Designing a minibinder against translation initiation factor 2 subunit beta

The target was translation initiation factor 2 subunit beta, or possibly one domain of it, from an unclassified Candidatus Bathyarchaeota archaeon.

Target sequence: MEKDYKTMLDRAYSKLPEDSGPADRFSIPRADVRQVGRRSVIVNFGEIAEALRRDPEHLMKFILNETATRGTRDGGRAMLQGKFNAETIRNIVEIYTNRYVICPVCGRPDTHMVKDRRLTFLQCDACGARSSIGKA

Starting binder, 65 residues: GNMSKAERREELAFLRRREAALVRRYERIAAENKGNKKMEKLLRSIKENIRNAKEDREEEERALQ

The two are predicted to dock like this:
Amino acid sequence: MEKDYKTMLDRAYSKLPEDSGPADRFSIPRADVRQVGRRSVIVNFGEIAEALRRDPEHLMKFILNETATRGTRDGGRAMLQGKFNAETIRNIVEIYTNRYVICPVCGRPDTHMVKDRRLTFLQCDACGARSSIGKA
Amino acid sequence: GNMSKAERREELAFLRRREAALVRRYERIAAENKGNKKMEKLLRSIKENIRNAKEDREEEERALQ
Repeated sequence: MEKDYKTMLDRAYSKLPEDSGPADRFSIPRADVRQVGRRSVIVNFGEIAEALRRDPEHLMKFILNETATRGTRDGGRAMLQGKFNAETIRNIVEIYTNRYVICPVCGRPDTHMVKDRRLTFLQCDACGARSSIGKA
Repeated sequence: GNMSKAERREELAFLRRREAALVRRYERIAAENKGNKKMEKLLRSIKENIRNAKEDREEEERALQ
């Protein structure tokens, strides 16, 4: 009797739809890219780095490497030499997120980077996995 | 500020390196993701970046003529 009641409650709880609150908090702003002469300005760069919970310098270096260009950061903006559309920048940010933020074991974004000697690892706070990123 | 001729040659060298690097990136991603429909959007975007890089290089080459 009591055992059956608790089993029914557990099954009812497991069938309730998950609240979308915690998962929805990981929302990356879409890159807002403006063309200024022969340069591209990521207006909301700082907001993107903050949403990823990653060092803006690390994100900037990744973007510059993927676009093969020069750039600087100013006032939460990133200025790139060259004409790059917003779709390109958004795709690069998506690649960055999948490589440096998303846990490859559980798929959750609750991660941080850990350096151990010369290697960089992605440490997941949700499932506990430590994954090699290799070169950061 | 006017760029000197030496500064323009350095800018041209940078632009040539950028164009070549974007082409190599395109080739790598295309080879690693052959038949992957989800990567076609990224490849089109990189092709557009290559086109823009080519235009920038050509413009700087004309400025040195």

The site lay mostly on helices and loops, including the target stretches Glu66 to Arg70 and Gln81 to Ile95, and the binder faced it with two helices. All structures and outcomes here came from computation, not from measurement. Each round edited the incumbent, meaning the best design so far. Residues below belong to the binder unless assigned to the target.

Round 1 made L22I+R25Y+L42T, and the binder was predicted to bind worse. Leu22 had rested on target Thr67 and Ala68, Arg25 had formed a salt bridge with target Glu66, and Leu42 had lain against target Asn91. Tyrosine cannot replace that positive charge, but no reliable pose emerged to identify the cause.

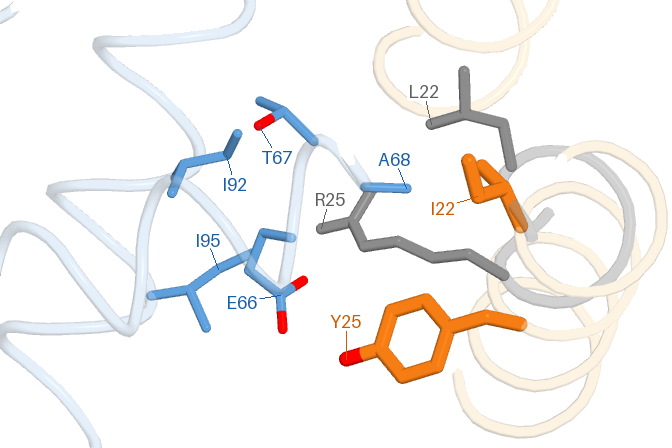
R25Y+L22I is overlaid on the earlier pose near target Glu66, Thr67 and Ala68, with old side chains gray, new ones orange and target residues blue. Only one of the repeated predictions is pictured each time, with dashes for its possible hydrogen bonds; a bond that most other predictions lack is treated as absent in the text.

In round 2, the F14D+R18T+E48Q mutant was expected to bind less avidly than the incumbent. Phe14 had covered target Thr69 and Arg70, while Arg18 had hydrogen-bonded to the target's Gln81 backbone and Glu48 to target Asn85. The mutant's placement was uncertain; its shorter first-helix side chains may have sacrificed packing and reach.

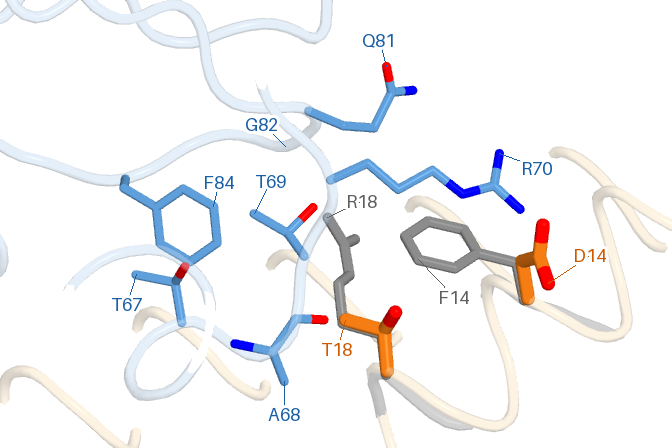
R18T+F14D is overlaid on the earlier pose near target Thr69, Arg70 and Gln81.

Against the incumbent, round 3's R25A+S45D likely lost on predicted binding. Alanine removed the charge that paired with target Glu66, and aspartate replaced a hydroxyl bonded to target Thr88. Without a dependable pose, either could have been responsible.

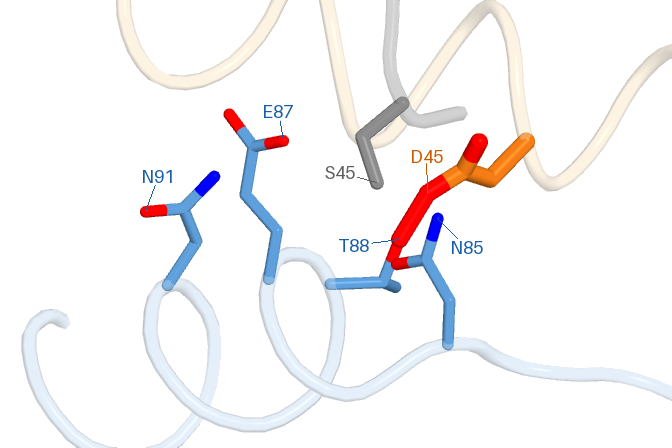
S45D appears with target Asn85, Glu87 and Thr88.

With N49Q+N52E in round 4, modelled binding was worse. Asn49 had sat against target Phe84, and Asn52 had hydrogen-bonded to the target's Lys83 backbone. Both replacements were longer and perhaps fitted this loop poorly, though their contacts remained unresolved.

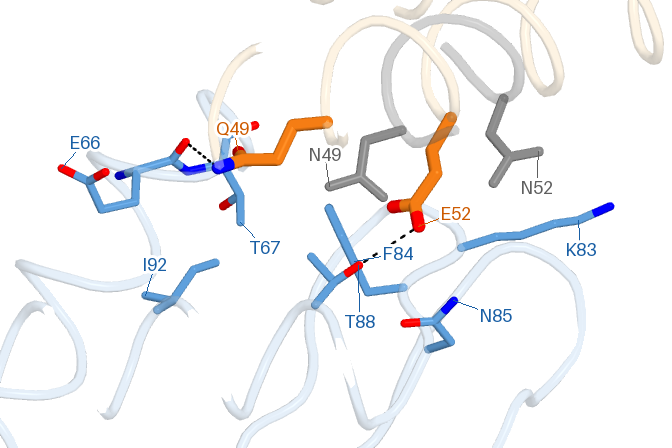
N49Q+N52E appears with target Lys83, Phe84 and Asn85.

The F14K+E48D+N52L mutant of round 5 was predicted to bind less avidly, and could not be placed with confidence. It gave up the ring lying on target Thr69 and Arg70, shortened the partner of target Asn85, and put a nonpolar group by target Lys83. Lysine might also have repelled target Arg70.

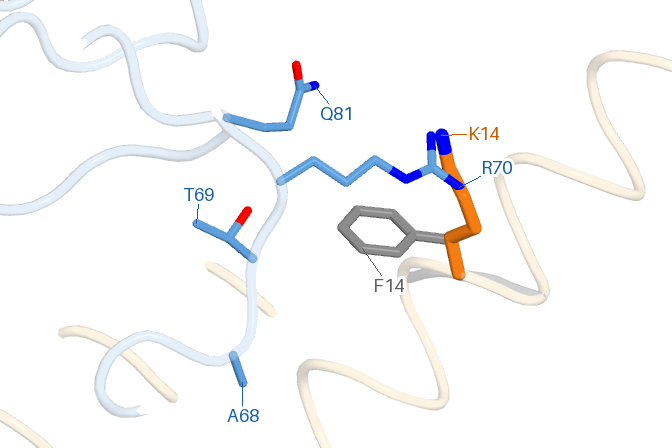
F14K is overlaid on the earlier pose near target Thr69 and Arg70.

In round 6, E10R+E11Q+R18E likely lost to the incumbent on computed binding. Glu10 had lacked a steady partner, but Glu11 had paired with target Arg70. Glutamine cannot form that salt bridge, nor can glutamate donate Arg18's hydrogen bond to the target backbone. Both explanations remained inferences, since no clear pose resulted.

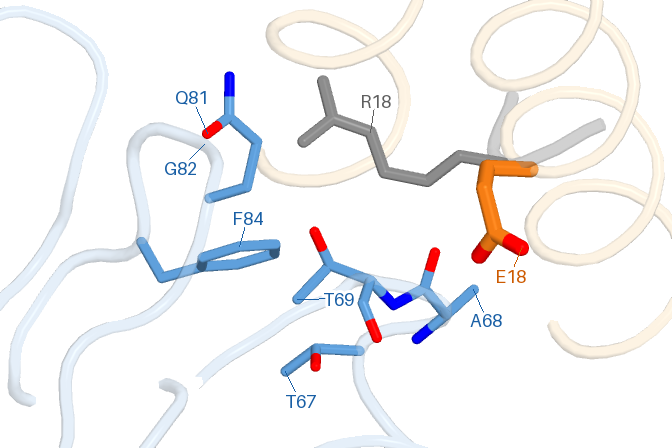
R18E is overlaid on the earlier pose near target Ala68, Thr69 and Gln81.

When round 7 made R18V+K41Y+L42M, predicted binding worsened. Lys41 had only grazed target Glu87 and Asn91, and Leu42 had packed against the latter. Valine was probably too short to cover target Ala68 and Thr69 as Arg18 had, but the new arrangement was uncertain.

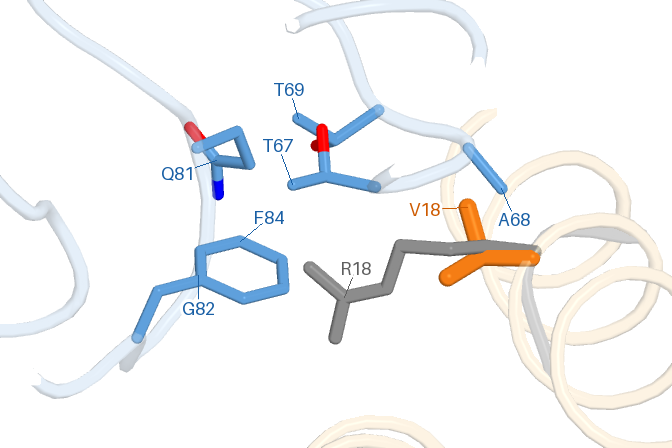
R18V is overlaid on the earlier pose near target Ala68, Thr69 and Gln81.

Round 8's F14S+L22Y+N49Y mutant was expected to bind less avidly. Serine offered little surface to target Thr69 and Arg70, while the tyrosines may have crowded target Thr67 and Phe84. No trustworthy pose emerged, and the starting design remained the incumbent.

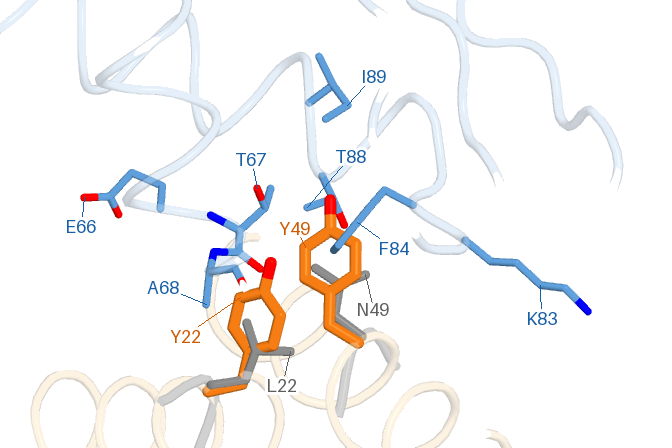
N49Y+L22Y is overlaid on the earlier pose near target Thr67, Ala68 and Phe84.

In round 9, N52S+E59M likely won on predicted binding, by a large margin, and became the incumbent. Ser52 still lay against target Lys83 but exchanged the bond to its backbone for one to target Arg38. Met59 had no steady contact, and Asp56 took over Glu59's salt bridge to that arginine. Arg18 gained a hydrogen bond to target Thr69, and Asn49 one to the target's Lys83 backbone. This wider rearrangement may explain the gain, which neither edit could claim alone.

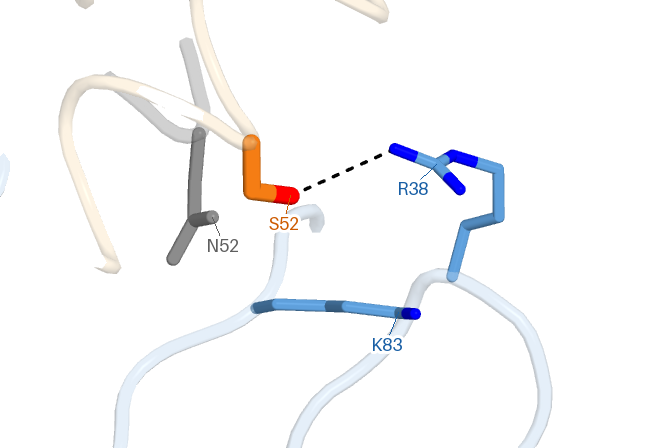
N52S appears with target Arg38 and Lys83.

With E48H+S52Q in round 10, the binder was predicted to bind far worse. Glu48 had merely brushed target Asn85, whereas Ser52 had engaged target Arg38 and Lys83. The pose was unreliable, but glutamine, like glutamate earlier, may have been too long there.

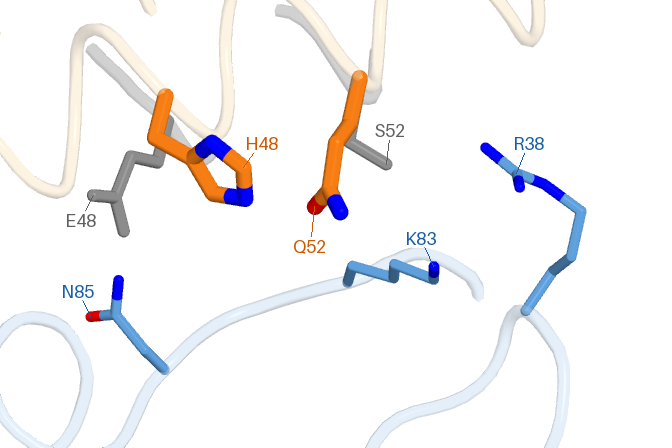
S52Q+E48H is overlaid on the earlier pose near target Arg38, Lys83 and Asn85.

The S45E+K47S mutant of round 11 was expected to bind far less avidly. Lys47 had no regular partner, but Ser45 had hydrogen-bonded to target Asn85 and Thr88 and nestled against target Glu87. An acid there plausibly repelled that glutamate, consistent with round 3, although no firm pose confirmed it.

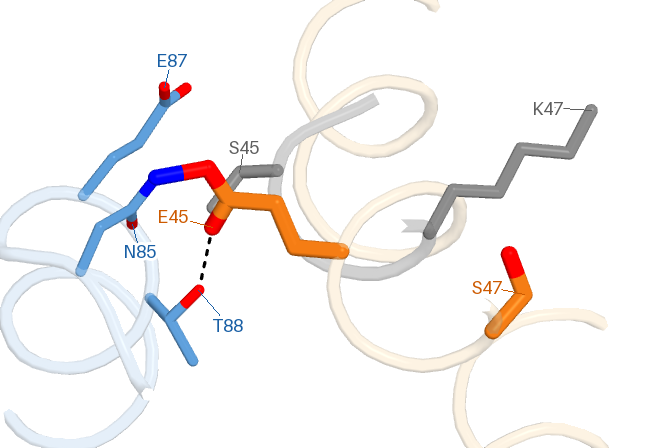
S45E+K47S appears with target Asn85, Glu87 and Thr88.

Round 12's K34A+K41R+N49D likely won on modelled binding and was carried forward. Position 34, in the binder's loop, stayed out of steady contact, and Arg41 just reached target Glu87. Asp49 kept its contacts with target Phe84 and Thr88, and traded the target's Lys83 backbone for hydrogen bonds to the backbone and side chain of target Asn85. Carboxylates accept such bonds well, which may have outweighed Ser45 losing its side-chain hydrogen bonds and Ser52 leaving target Lys83. No edit was tested alone.

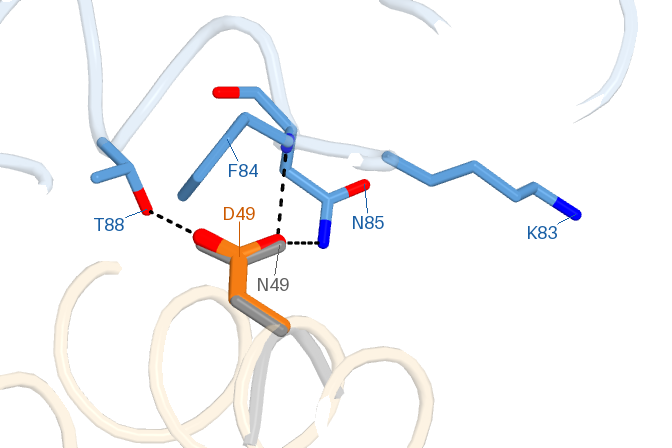
N49D appears with target Lys83, Phe84, Asn85 and Thr88.

When round 13 made S45N+I46H, the binder was predicted to bind about equally well, so the incumbent stayed. Asn45 still packed against target Asn85 and Glu87 but lacked serine's backbone hydrogen bond. His46, like isoleucine, only skimmed target Thr88. New packing of Asp49 against that threonine may have compensated.

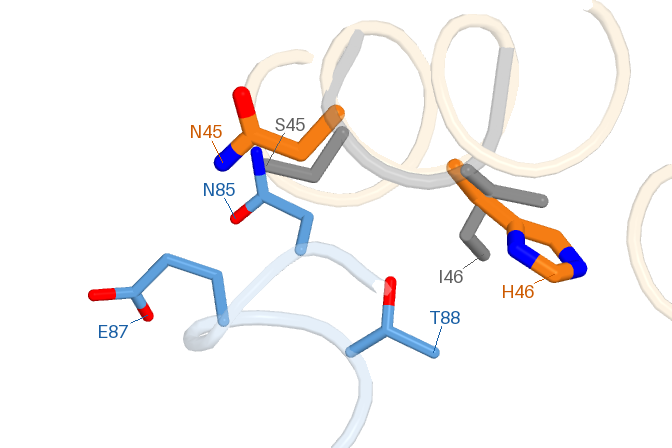
S45N+I46H appears with target Asn85, Glu87 and Thr88.

In round 14, the I29V+M39A+S52N mutant was expected to bind more avidly and became the incumbent. Val29 lost a faint touch on target Asn91, and position 39 remained without a steady partner. The restored Asn52 dropped serine's side-chain bond to target Arg38, kept the backbone one, and regained packing on target Lys83. Ser45 also recovered hydrogen bonding to target Thr88. Asparagine's return suggested that serine had not been essential, though the accompanying edits clouded both comparisons.

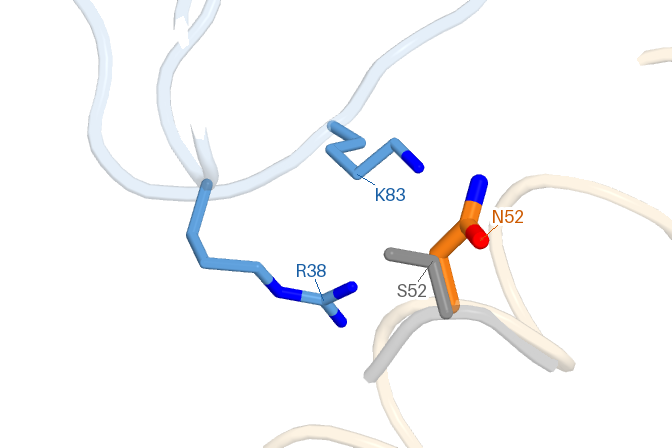
S52N appears with target Arg38 and Lys83.

Against the incumbent, round 15's E11D+R18L+R25A likely lost heavily on predicted binding. Glu11 had paired with target Arg70, Arg18 had bonded to target Thr69 and Gln81, and Arg25 had engaged target Glu66, Asn91 and Ile92. No convincing pose remained, plausibly because aspartate has less reach and leucine and alanine lack polar groups.

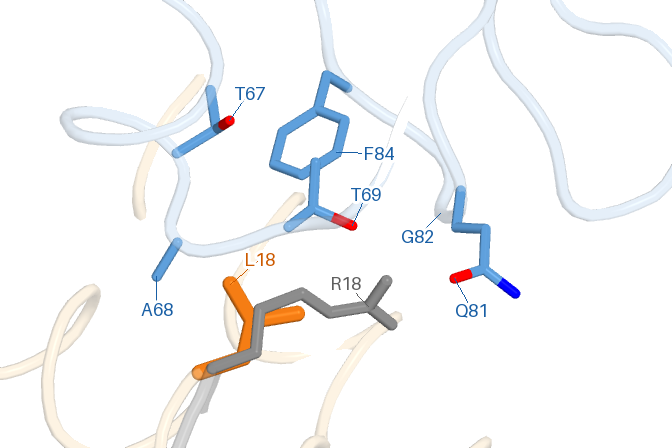
R18L is overlaid on the earlier pose near target Ala68, Thr69 and Gln81.

With L22F+E32Q+L42I in round 16, computed binding was far worse. Phe22 added target Thr67 and Thr88 to leucine's contact with target Phe84. Gln32 lost slight contacts with target Lys3 and Asp4, while Ile42 kept target Glu87 and Asn91 but lost target Tyr5. Asn52's backbone bond to target Arg38 also vanished. The larger ring may have wedged the interface apart, or isoleucine may have fitted poorly; touching more target residues did not guarantee a gain.

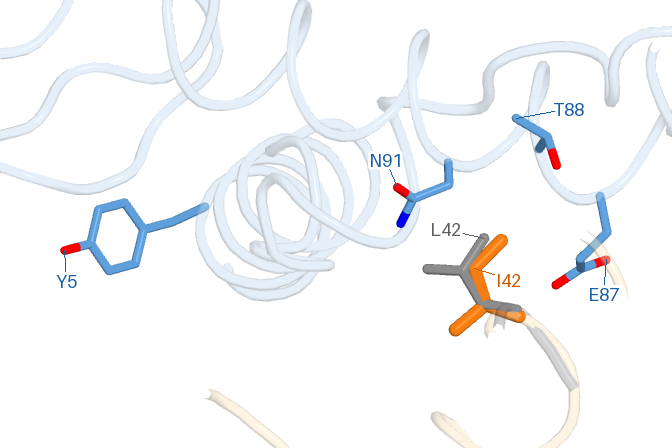
L42I appears with target Tyr5, Glu87 and Asn91.

Round 17's R41K+A63L mutant was expected to bind much as the incumbent did, and was not kept. Lys41 still lay against target Glu87, losing arginine's salt bridge to it but also the like-charge encounter with target Arg30, so the effects perhaps cancelled. Position 63 made no steady contact either way, and Ser45 lost its bonds to target Thr88 without evident cost.

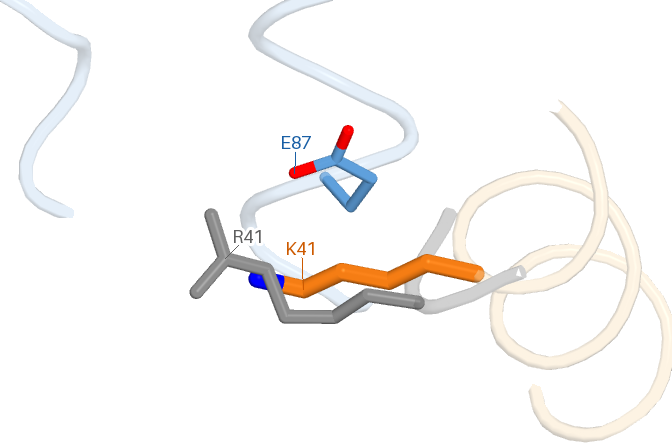
R41K appears with target Glu87.

The best design came from round 14 and differed from the start by I29V+K34A+M39A+K41R+N49D+E59M. It was predicted to bind far better than the start, with a confidently modelled interface.

Final sequence: GNMSKAERREELAFLRRREAALVRRYERVAAENAGNKKAERLLRSIKEDIRNAKEDREMEERALQ

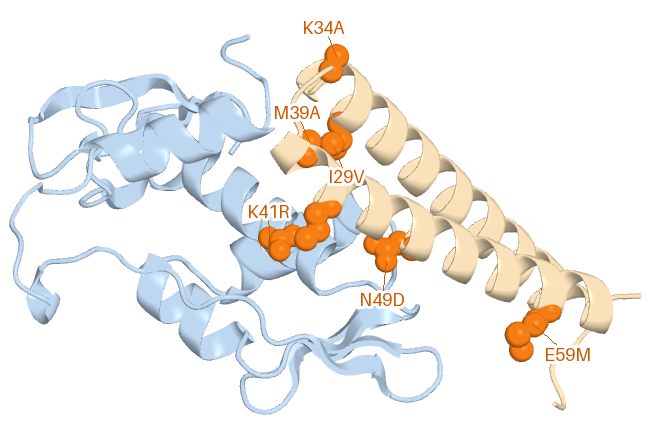
The whole final complex shows the target in pale blue, the binder in pale orange, and side chains that differ from the start as orange spheres.

On the first helix, the predictions favored long charged side chains: Glu11 for target Arg70, Arg18 for target Thr69 and Gln81, and Arg25, joined by Arg28, for target Glu66. Packing came from aromatic Phe14 on target Thr69 and Arg70, Leu22 on target Phe84 and, from the second helix, Leu42 on target Tyr5, Glu87 and Asn91.

Facing target Lys83 to Thr88, they favored compact polar residues: serine or asparagine at 45, aspartate at 49, and asparagine or serine at 52. Glu55 and Asp56 supplied acids for target Arg38, and either arginine or lysine served at 41. They disfavored designs with an acid at 45, longer side chains at 49 or 52, an aromatic ring at 22, or replacements for Phe14, Arg18, Arg25 or Leu42. Because edits always came in groups, each single-position preference remained an inference.